# Designing a minibinder against a MobA/MobL family protein

The target is a MobA/MobL family protein from Bacillota, or possibly just one domain of it.

Target sequence: MATYHLSLKNGKVGTAEQHADYILREGRYSGGKRAEELVYKDANLPRWAMSASAFFACADRYERTNGRAYTEFEIALPNELTHEENKKMVNDFITAHIGNNKVWTYAIHSKPATFDDSQEQIHVHIMICERIVEDGMTKAKSPSKFFKKYNSKNPQNG

The starting design is a minibinder of 66 residues: QLSLPEGELDFEDPEVQELFKKLPKELIEKLKSVYEEMIENGGDPKWAKEFVLINMKVLAKQYENQ

The two are predicted to dock like this:
């Protein structure tokens, strides 16, 4: 997979639901002018999460206050490829570097050419929960253990 | 609002039913199925209830803004 520009950032607890809504053009970000930029979105979610935003709302609630609620890759995509070719490239990147044993969602945005910028600008935003899912993607069991917010020596101090 | 009594989620609770009015039936049935599966697999009812309620709340916002 060709990577033209890649940036990586971490998201603070408390920001993940809103950021998922933003990149997916959902919630308060649906229907706005920027909603037209959305080309594609997809997700890999556990069965208990009905949407990526719902998953990341749970991350905001259950991850440690000073912890990471998500990691994000932002990748510039070639504008000489079709959107289907770019989707395949993103899926190949996910398979090679993230896998399907982690929760992720992504959105491909296309910003059209302007007077100042003669070429379409296409990016993918990939939000990831770094937790490895051993028994939660296909089964709806022990959702409280997904985020591991317990203290094993003092369970009441969760 | 979503402060339900301890124990299992009651899908016939009027407050739960008010949230369901904002959602398509297909999603409601999926939420019920997921909750029941969590309980069947020995999951903690308190956490299963909370995860379902968070999902309902987020989805309700999404459908209000469409």
């Amino acid at each position: 997979m060709a990577t033209y520009h890649l940036s990586l950032k971490n998201g603070k607890v408390g920001t993940a639901e809103q950021h998922a809504d933003y990149i997916l053009r959902e919630g308060r970000y649906s229907g706005g002018k920027r909603a037209e930029e959305l080309v594609y979105k997809d997700a890999n979610l556990p069965r208990w999460a009905m949407s990526a935003s719902a998953f990341f709302a749970c991350a905001d609630r259950y991850e440690r206050t000073n912890g990471r609620a998500y990691t994000e890759f932002e990748i510039a995509l070639p504008n000489e490829l079709t959107h289907e070719e770019n989707k395949k490239m993103v899926n190949d990147f996910i398979t090679a570097h993230i896998g399907n044993n982690k929760v992720w969602t992504y959105a491909i945005h296309s910003k059209p050419a302007t007077f100042d910028d003669s070429q379409e600008q296409i990016h993918v935003h990939i939000m990831i929960c770094e937790r490895i899912v051993e028994d939660g993607m296909t089964k709806a069991k022990s959702p409280s253990k997904f985020f591991k917010k317990y203290n094993s020596k003092n369970p009441q101090n969760g | 609002q979503l402060s339900l009594p301890e124990g299992e989620l009651d899908f016939e609770d009027p407050e739960v039913q008010e949230l369901f009015k904002k959602l398509p039936k297909e999603l409601i049935e999926k939420l019920k199925s997921v909750y029941e599966e969590m309980i069947e697999n020995g999951g903690d009812p308190k956490w299963a209830k909370e995860f379902v309620l968070i999902n309902m709340k987020v989805l309700a916002k999404q459908y209000e803004n469409q």

The site centres on target residues R47 to Y62, which run from a loop into a helix. A stretch around A140 to F147 lies on one flank, and E17, D21, E26 and G27 lie on another. The binder faces this surface mainly with its second and third helices.

All structures and binding outcomes here are computed, not measured. Each mutant carries one or more swaps in the binder and is compared with the baseline, the best design up to that point.

## Helix 3 and the loop before it

What happens with W to F at position 47 and Q to E at position 62?

Result: The pair gives a predicted gain in binding. The binder's F47 rests against target Y62 and S144 just as the tryptophan does, so a smaller aromatic ring appears sufficient. Further along the helix, binder Q62 hydrogen-bonds to target E26, whereas E62 lies against that residue and bonds to the backbone of target G27. Bringing two negative charges together is normally unfavorable, and neither swap can be credited separately. Both enter the baseline.

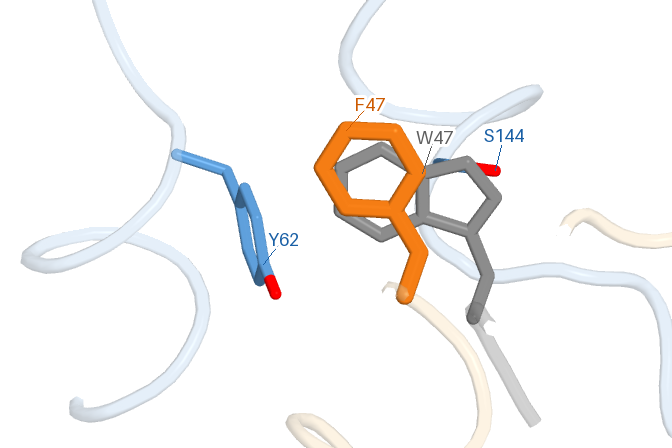
W to F at position 47 beside target Y62 and S144, with the old side chain gray, the new one orange and target residues blue. These views use one predicted model apiece and draw its polar contacts as dashes; some don't hold up in repeat predictions, and the text doesn't count them.

How does a mutant with F to Q at position 47 and E to L at position 50 compare?

Result: It is a far poorer predicted binder. In the baseline, binder E50 forms a salt bridge with target R61 and a hydrogen bond with target Y62, next to the ring of binder F47. Leucine can make neither bond, and glutamine offers no aromatic face. The mutant cannot be placed reliably on the target, and either loss could be responsible. The baseline stays.

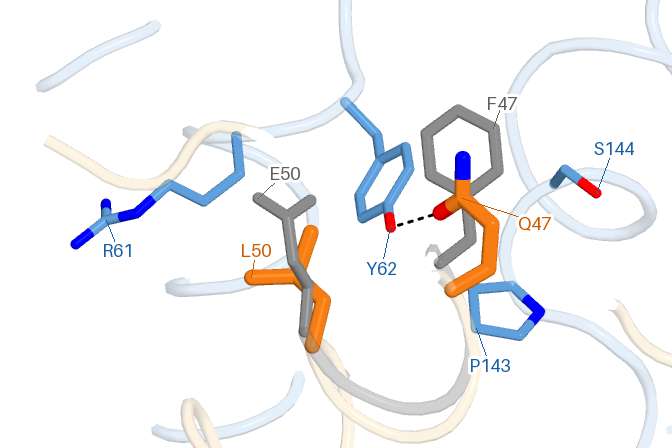
F to Q at position 47 and E to L at position 50, with target R61, Y62, P143 and S144.

What does K to R at position 46 do?

Result: Predicted binding is essentially unchanged. Neither side chain keeps up a contact with the target, and both are positively charged, so there is little for the interface to register. The swap is not kept.

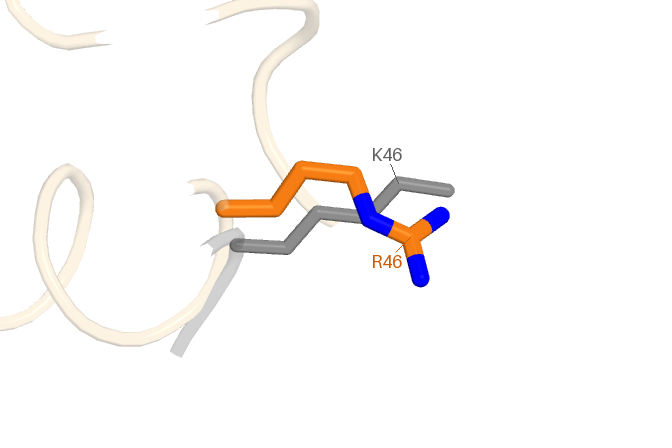
K to R at position 46, with no target residue near enough to be drawn.

What follows from E to V at position 50 together with V to N at position 58?

Result: The predicted loss is large. Valine at 50 cannot reproduce the glutamate's bonds to target R61 and Y62. Asparagine at 58 puts a polar amide where the binder's valine sits against target S53 and A54. No dependable pose emerges, so these explanations are inferred from the baseline's contacts and cannot be separated. Both swaps are dropped.

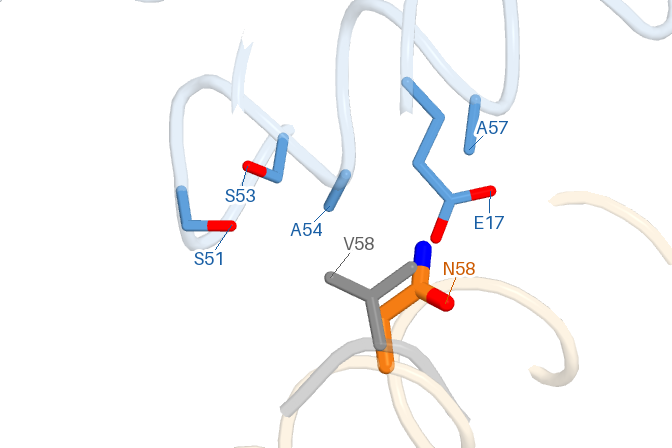
V to N at position 58, overlaid on the baseline's pose, near target S51, S53, A54 and A57.

How does the binder respond to G to W at position 43 and I to Q at position 54?

Result: These swaps are predicted to diminish binding sharply. Binder G43, in a loop, only grazes target S142 and K145. Tryptophan may be too bulky there, or the loop may need glycine's flexibility. Binder I54 lies against target A57, C58 and R61, a contact that a polar glutamine would probably serve less well. The mutant's position on the target is uncertain, and the baseline is retained.

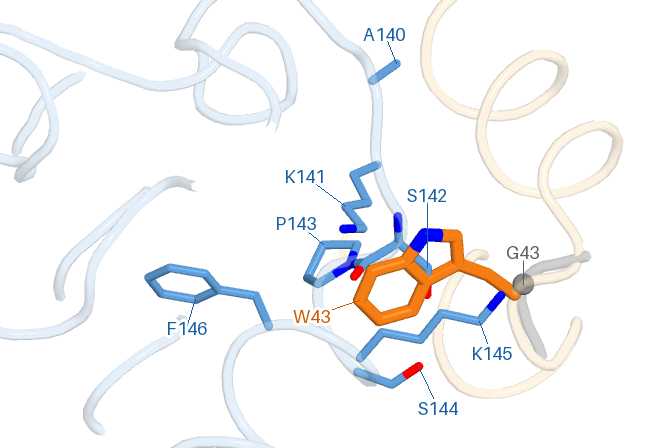
G to W at position 43, superimposed on the baseline's pose, beside target residues A140 to F146.

## Around target M50 and its neighbors

What is the effect of L to A at position 31?

Result: The mutant is a better predicted binder. Both leucine and alanine at this helix 2 position touch target M50, so the contacts alone do not explain the gain. One possibility is that the smaller side chain lets the helix settle more comfortably against the methionine. A31 joins the baseline.

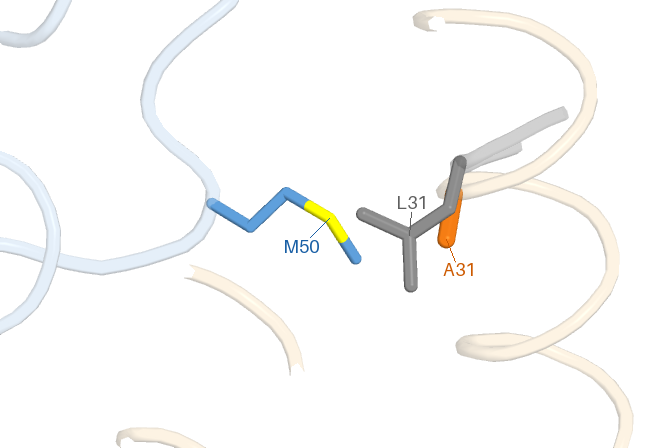
L to A at position 31, next to target M50.

What about V to L at position 58?

Result: This single swap brings a large predicted loss. Binder V58 fits against target S53 and A54, while the leucine mutant has no trustworthy pose. Leucine is also hydrophobic but reaches farther, which suggests that space is tight here. Together with the earlier asparagine mutant, this points to a need for valine's compact, nonpolar shape. V58 stays.

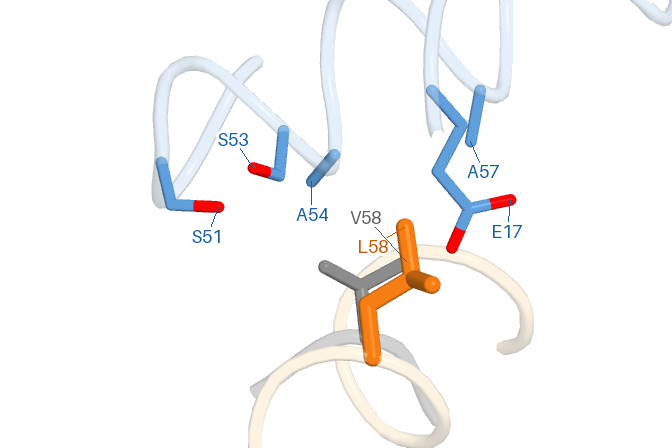
V to L at position 58, overlaid on the baseline's pose, with target S51, S53, A54 and A57.

How does E to S at position 37 affect the design?

Result: Predicted binding falls steeply. Binder E37 forms a salt bridge with target R47 and lies against both R47 and A140. Serine is uncharged and much shorter, and the mutant has no well-defined placement. With nothing else changed, the glutamate clearly matters to the prediction, probably through both its charge and its reach. It remains in the baseline.

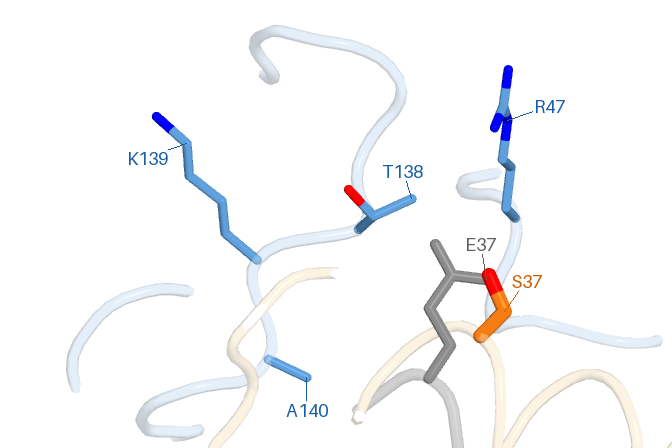
E to S at position 37, with target R47, T138, K139 and A140.

What comes of K to F at position 30?

Result: The swap is predicted to diminish binding greatly. The phenylalanine touches target M50, as the lysine does, so the contacts leave the drop unexplained. A rigid ring may fit this spot less well than a flexible, charged chain, even though aromatic rings often pair well with methionine. The binder keeps K30.

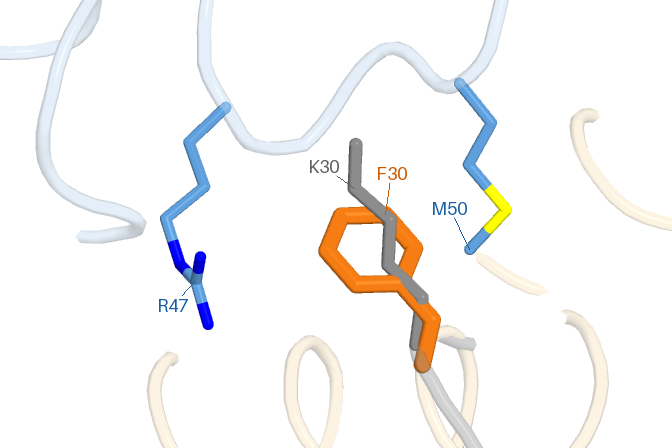
K to F at position 30, near target R47 and M50.

## The middle of helix 3

How do F to V at position 51 and I to R at position 54 fare together?

Result: They make a much poorer predicted binder. Binder F51 reaches target C58 and P143, and valine is probably too short to span them. Arginine at 54 replaces a hydrophobic contact with target A57, C58 and R61, and would bring a positive charge near that target arginine. Without a reliable pose or separate mutants, the loss cannot be assigned to either swap. Neither is adopted.

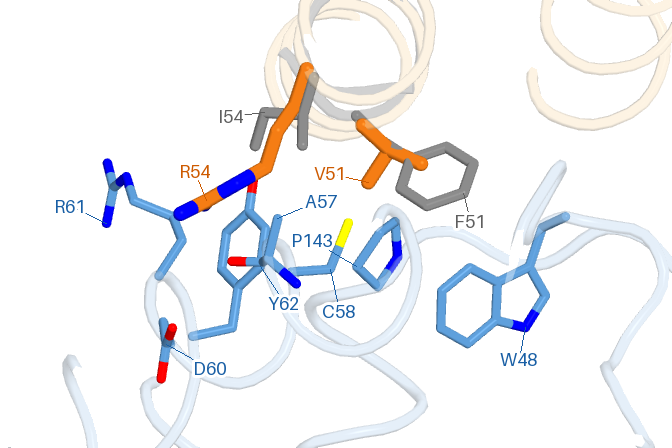
F to V at position 51 and I to R at position 54, laid onto the baseline's pose, with target W48, A57, C58, R61, Y62 and P143.

What happens when K to R at position 46 is combined with M to I at position 56?

Result: The combination is predicted to boost binding. Neither position holds a steady contact with the target before or after. Elsewhere, however, binder S3 gains a backbone hydrogen bond to target R61, and binder F51 picks up target S144. Since R46 alone makes no clear difference in an earlier baseline, I56 is the likelier contributor, perhaps by adjusting the binder's internal packing, though it is never tested alone. Both swaps are carried forward.

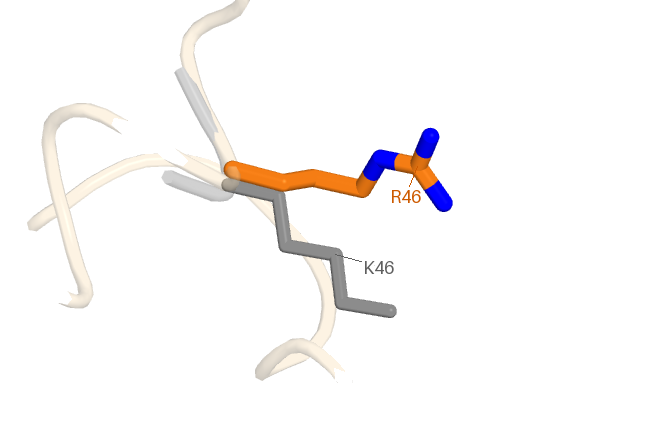
K to R at position 46, where no target residue lies close enough to be shown.

## The flank near target E26, and the W48 patch

What is the outcome of V to S at position 34 with E to D at position 62?

Result: A large predicted loss follows. Binder V34 rests on target W48, which the smaller, polar serine hardly reaches. Binder D62 keeps the hydrogen bond to the backbone of target G27, but its charge now lies near target D21 as well as E26. Binder E37 also loses a hydrogen bond to the backbone of target A140, while binder M38 and F51 lose touch with target A140 and S144, respectively. Weaker packing and added repulsion are both plausible causes. The baseline is unchanged.

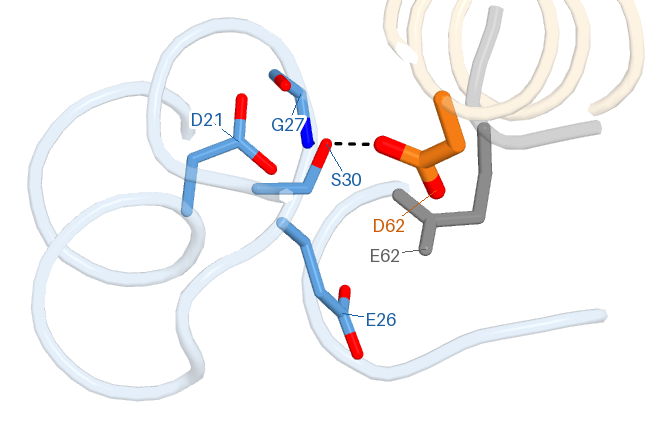
E to D at position 62, with target D21, E26, G27 and S30.

How does the design do with F to W at position 51 and K to Y at position 61?

Result: It becomes a poorer predicted binder. Binder W51 keeps the phenylalanine's contacts with target C58, Y62, P143 and F147 but loses S144. It also lies against target W48 and hydrogen-bonds to its backbone, while binder N55 loses its own bond to that backbone, suggesting that the larger ring displaces a useful interaction. Binder Y61 gives up the lysine's salt bridges with target E17 and D21 and rests on target G27 instead. The pair is set aside.

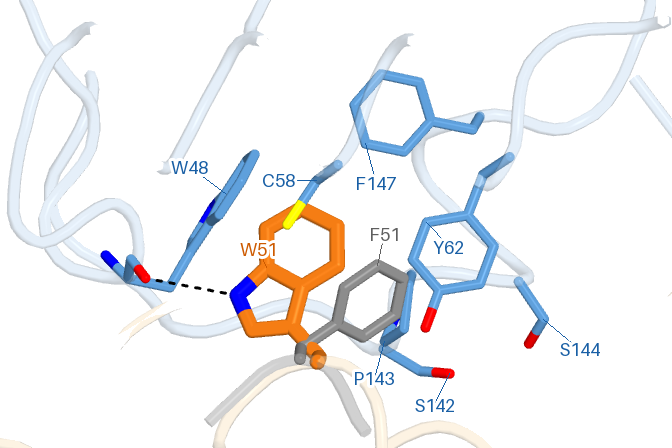
F to W at position 51, among target W48, C58, Y62, P143, S144 and F147.

What does K to F at position 61 do on its own?

Result: There is no clear predicted gain or loss. Like tyrosine, phenylalanine trades the salt bridges with target E17 and D21 for contact with target G27, and binder I54 also loses touch with target R61. The salt bridges therefore seem replaceable, perhaps because they are exposed to water. This makes W51 the likelier cause of the previous loss, although tyrosine and phenylalanine are not identical. K61 is retained.

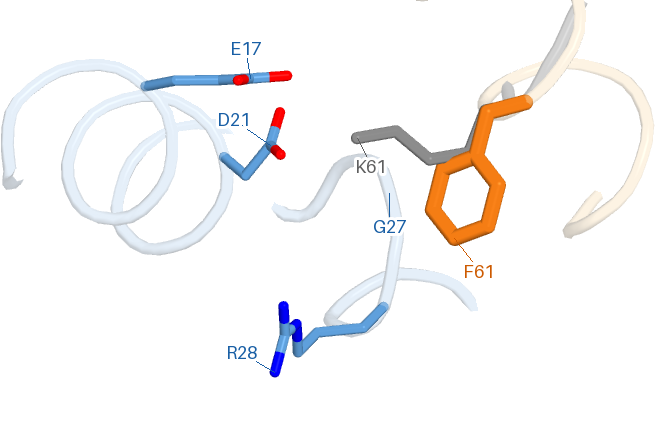
K to F at position 61, near target E17, D21, G27 and R28.

What does E to G at position 62 change?

Result: Predicted binding stays about level. Glycine has no lasting contact with the target, giving up both the hydrogen bond to target G27 and the like-charge approach to target E26. Those effects may roughly cancel. The glutamate thus looks dispensable, and the earlier aspartate mutant may have suffered from its serine at 34 or from extra repulsion near target D21. The baseline keeps E62.

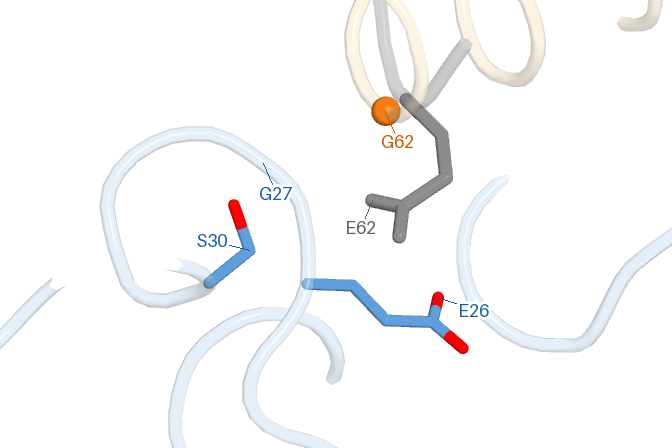
E to G at position 62, with target E26, G27 and S30.

How do N to Q at position 55 and L to V at position 59 affect binding?

Result: Together they yield a predicted gain. Binder Q55 preserves the asparagine's hydrogen bonds to the backbone of target W48 and M50 and its contacts with target M50 and A54, and the longer chain also reaches target C58. Binder V59 touches target M50, as the leucine does.

The surroundings shift too. Binder K30 exchanges its contact with target M50 for a hydrogen bond to the backbone of A49, binder M38 moves from target W48 to P143, and binder F51 gains W48. Binder E37 loses its bond to the backbone of target A140. The fit may be snugger overall, but the swaps' individual shares are unknown. Both are kept.

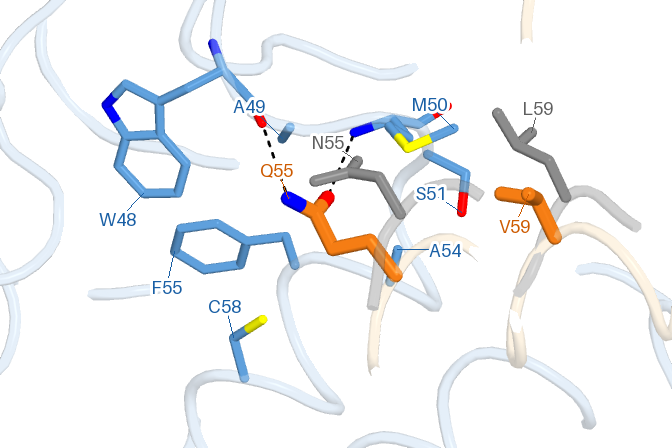
N to Q at position 55 and L to V at position 59, with target W48, A49, M50, A54 and C58.

## What this target favors

That last mutant is the best design overall, a far better predicted binder than the starting one, with a confidently modelled interface. It carries A31, R46, F47, Q55, I56, V59 and E62.

Final sequence: QLSLPEGELDFEDPEVQELFKKLPKELIEKAKSVYEEMIENGGDPRFAKEFVLIQIKVVAKEYENQ

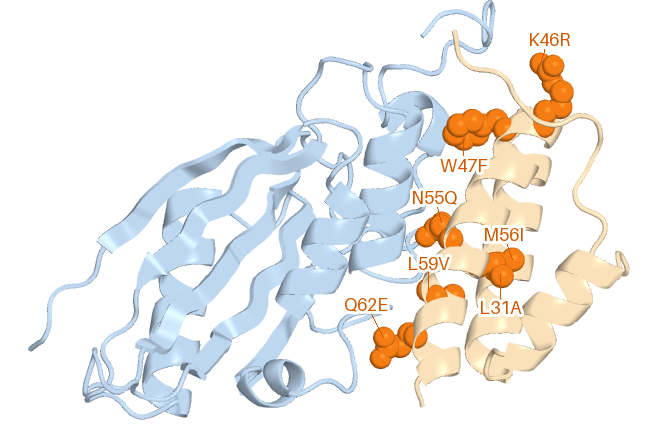
The whole final complex, with the target pale blue, the binder pale orange and the side chains that differ from the start as orange spheres.

The predictions favor a closely fitted hydrophobic center. Binder F51 sits among target W48, C58, Y62 and P143, supported by an aromatic ring at 47, isoleucine at 54 and valine at 34, though the evidence for these comes from paired swaps. Single swaps give firmer support for valine at 58, against target S53 and A54, and for alanine over leucine at 31, against target M50.

Around that center, the predictions favor glutamate at binder position 37, facing target R47. Glutamate at 50, facing target R61 and Y62, also appears valuable, but is never changed alone. An amide at 55 bonds to the target's backbone at W48 and M50, with glutamine preferred when accompanied by valine at 59. Binder positions 46, 61 and 62 tolerate at least some substitutions.

The changes to avoid are extra bulk at 58, a phenylalanine at 30 and a short, uncharged side chain at 37. With less certainty, the predictions also disfavor polar replacements in the hydrophobic center, a larger or smaller side chain at 51, tryptophan at 43 and aspartate at 62.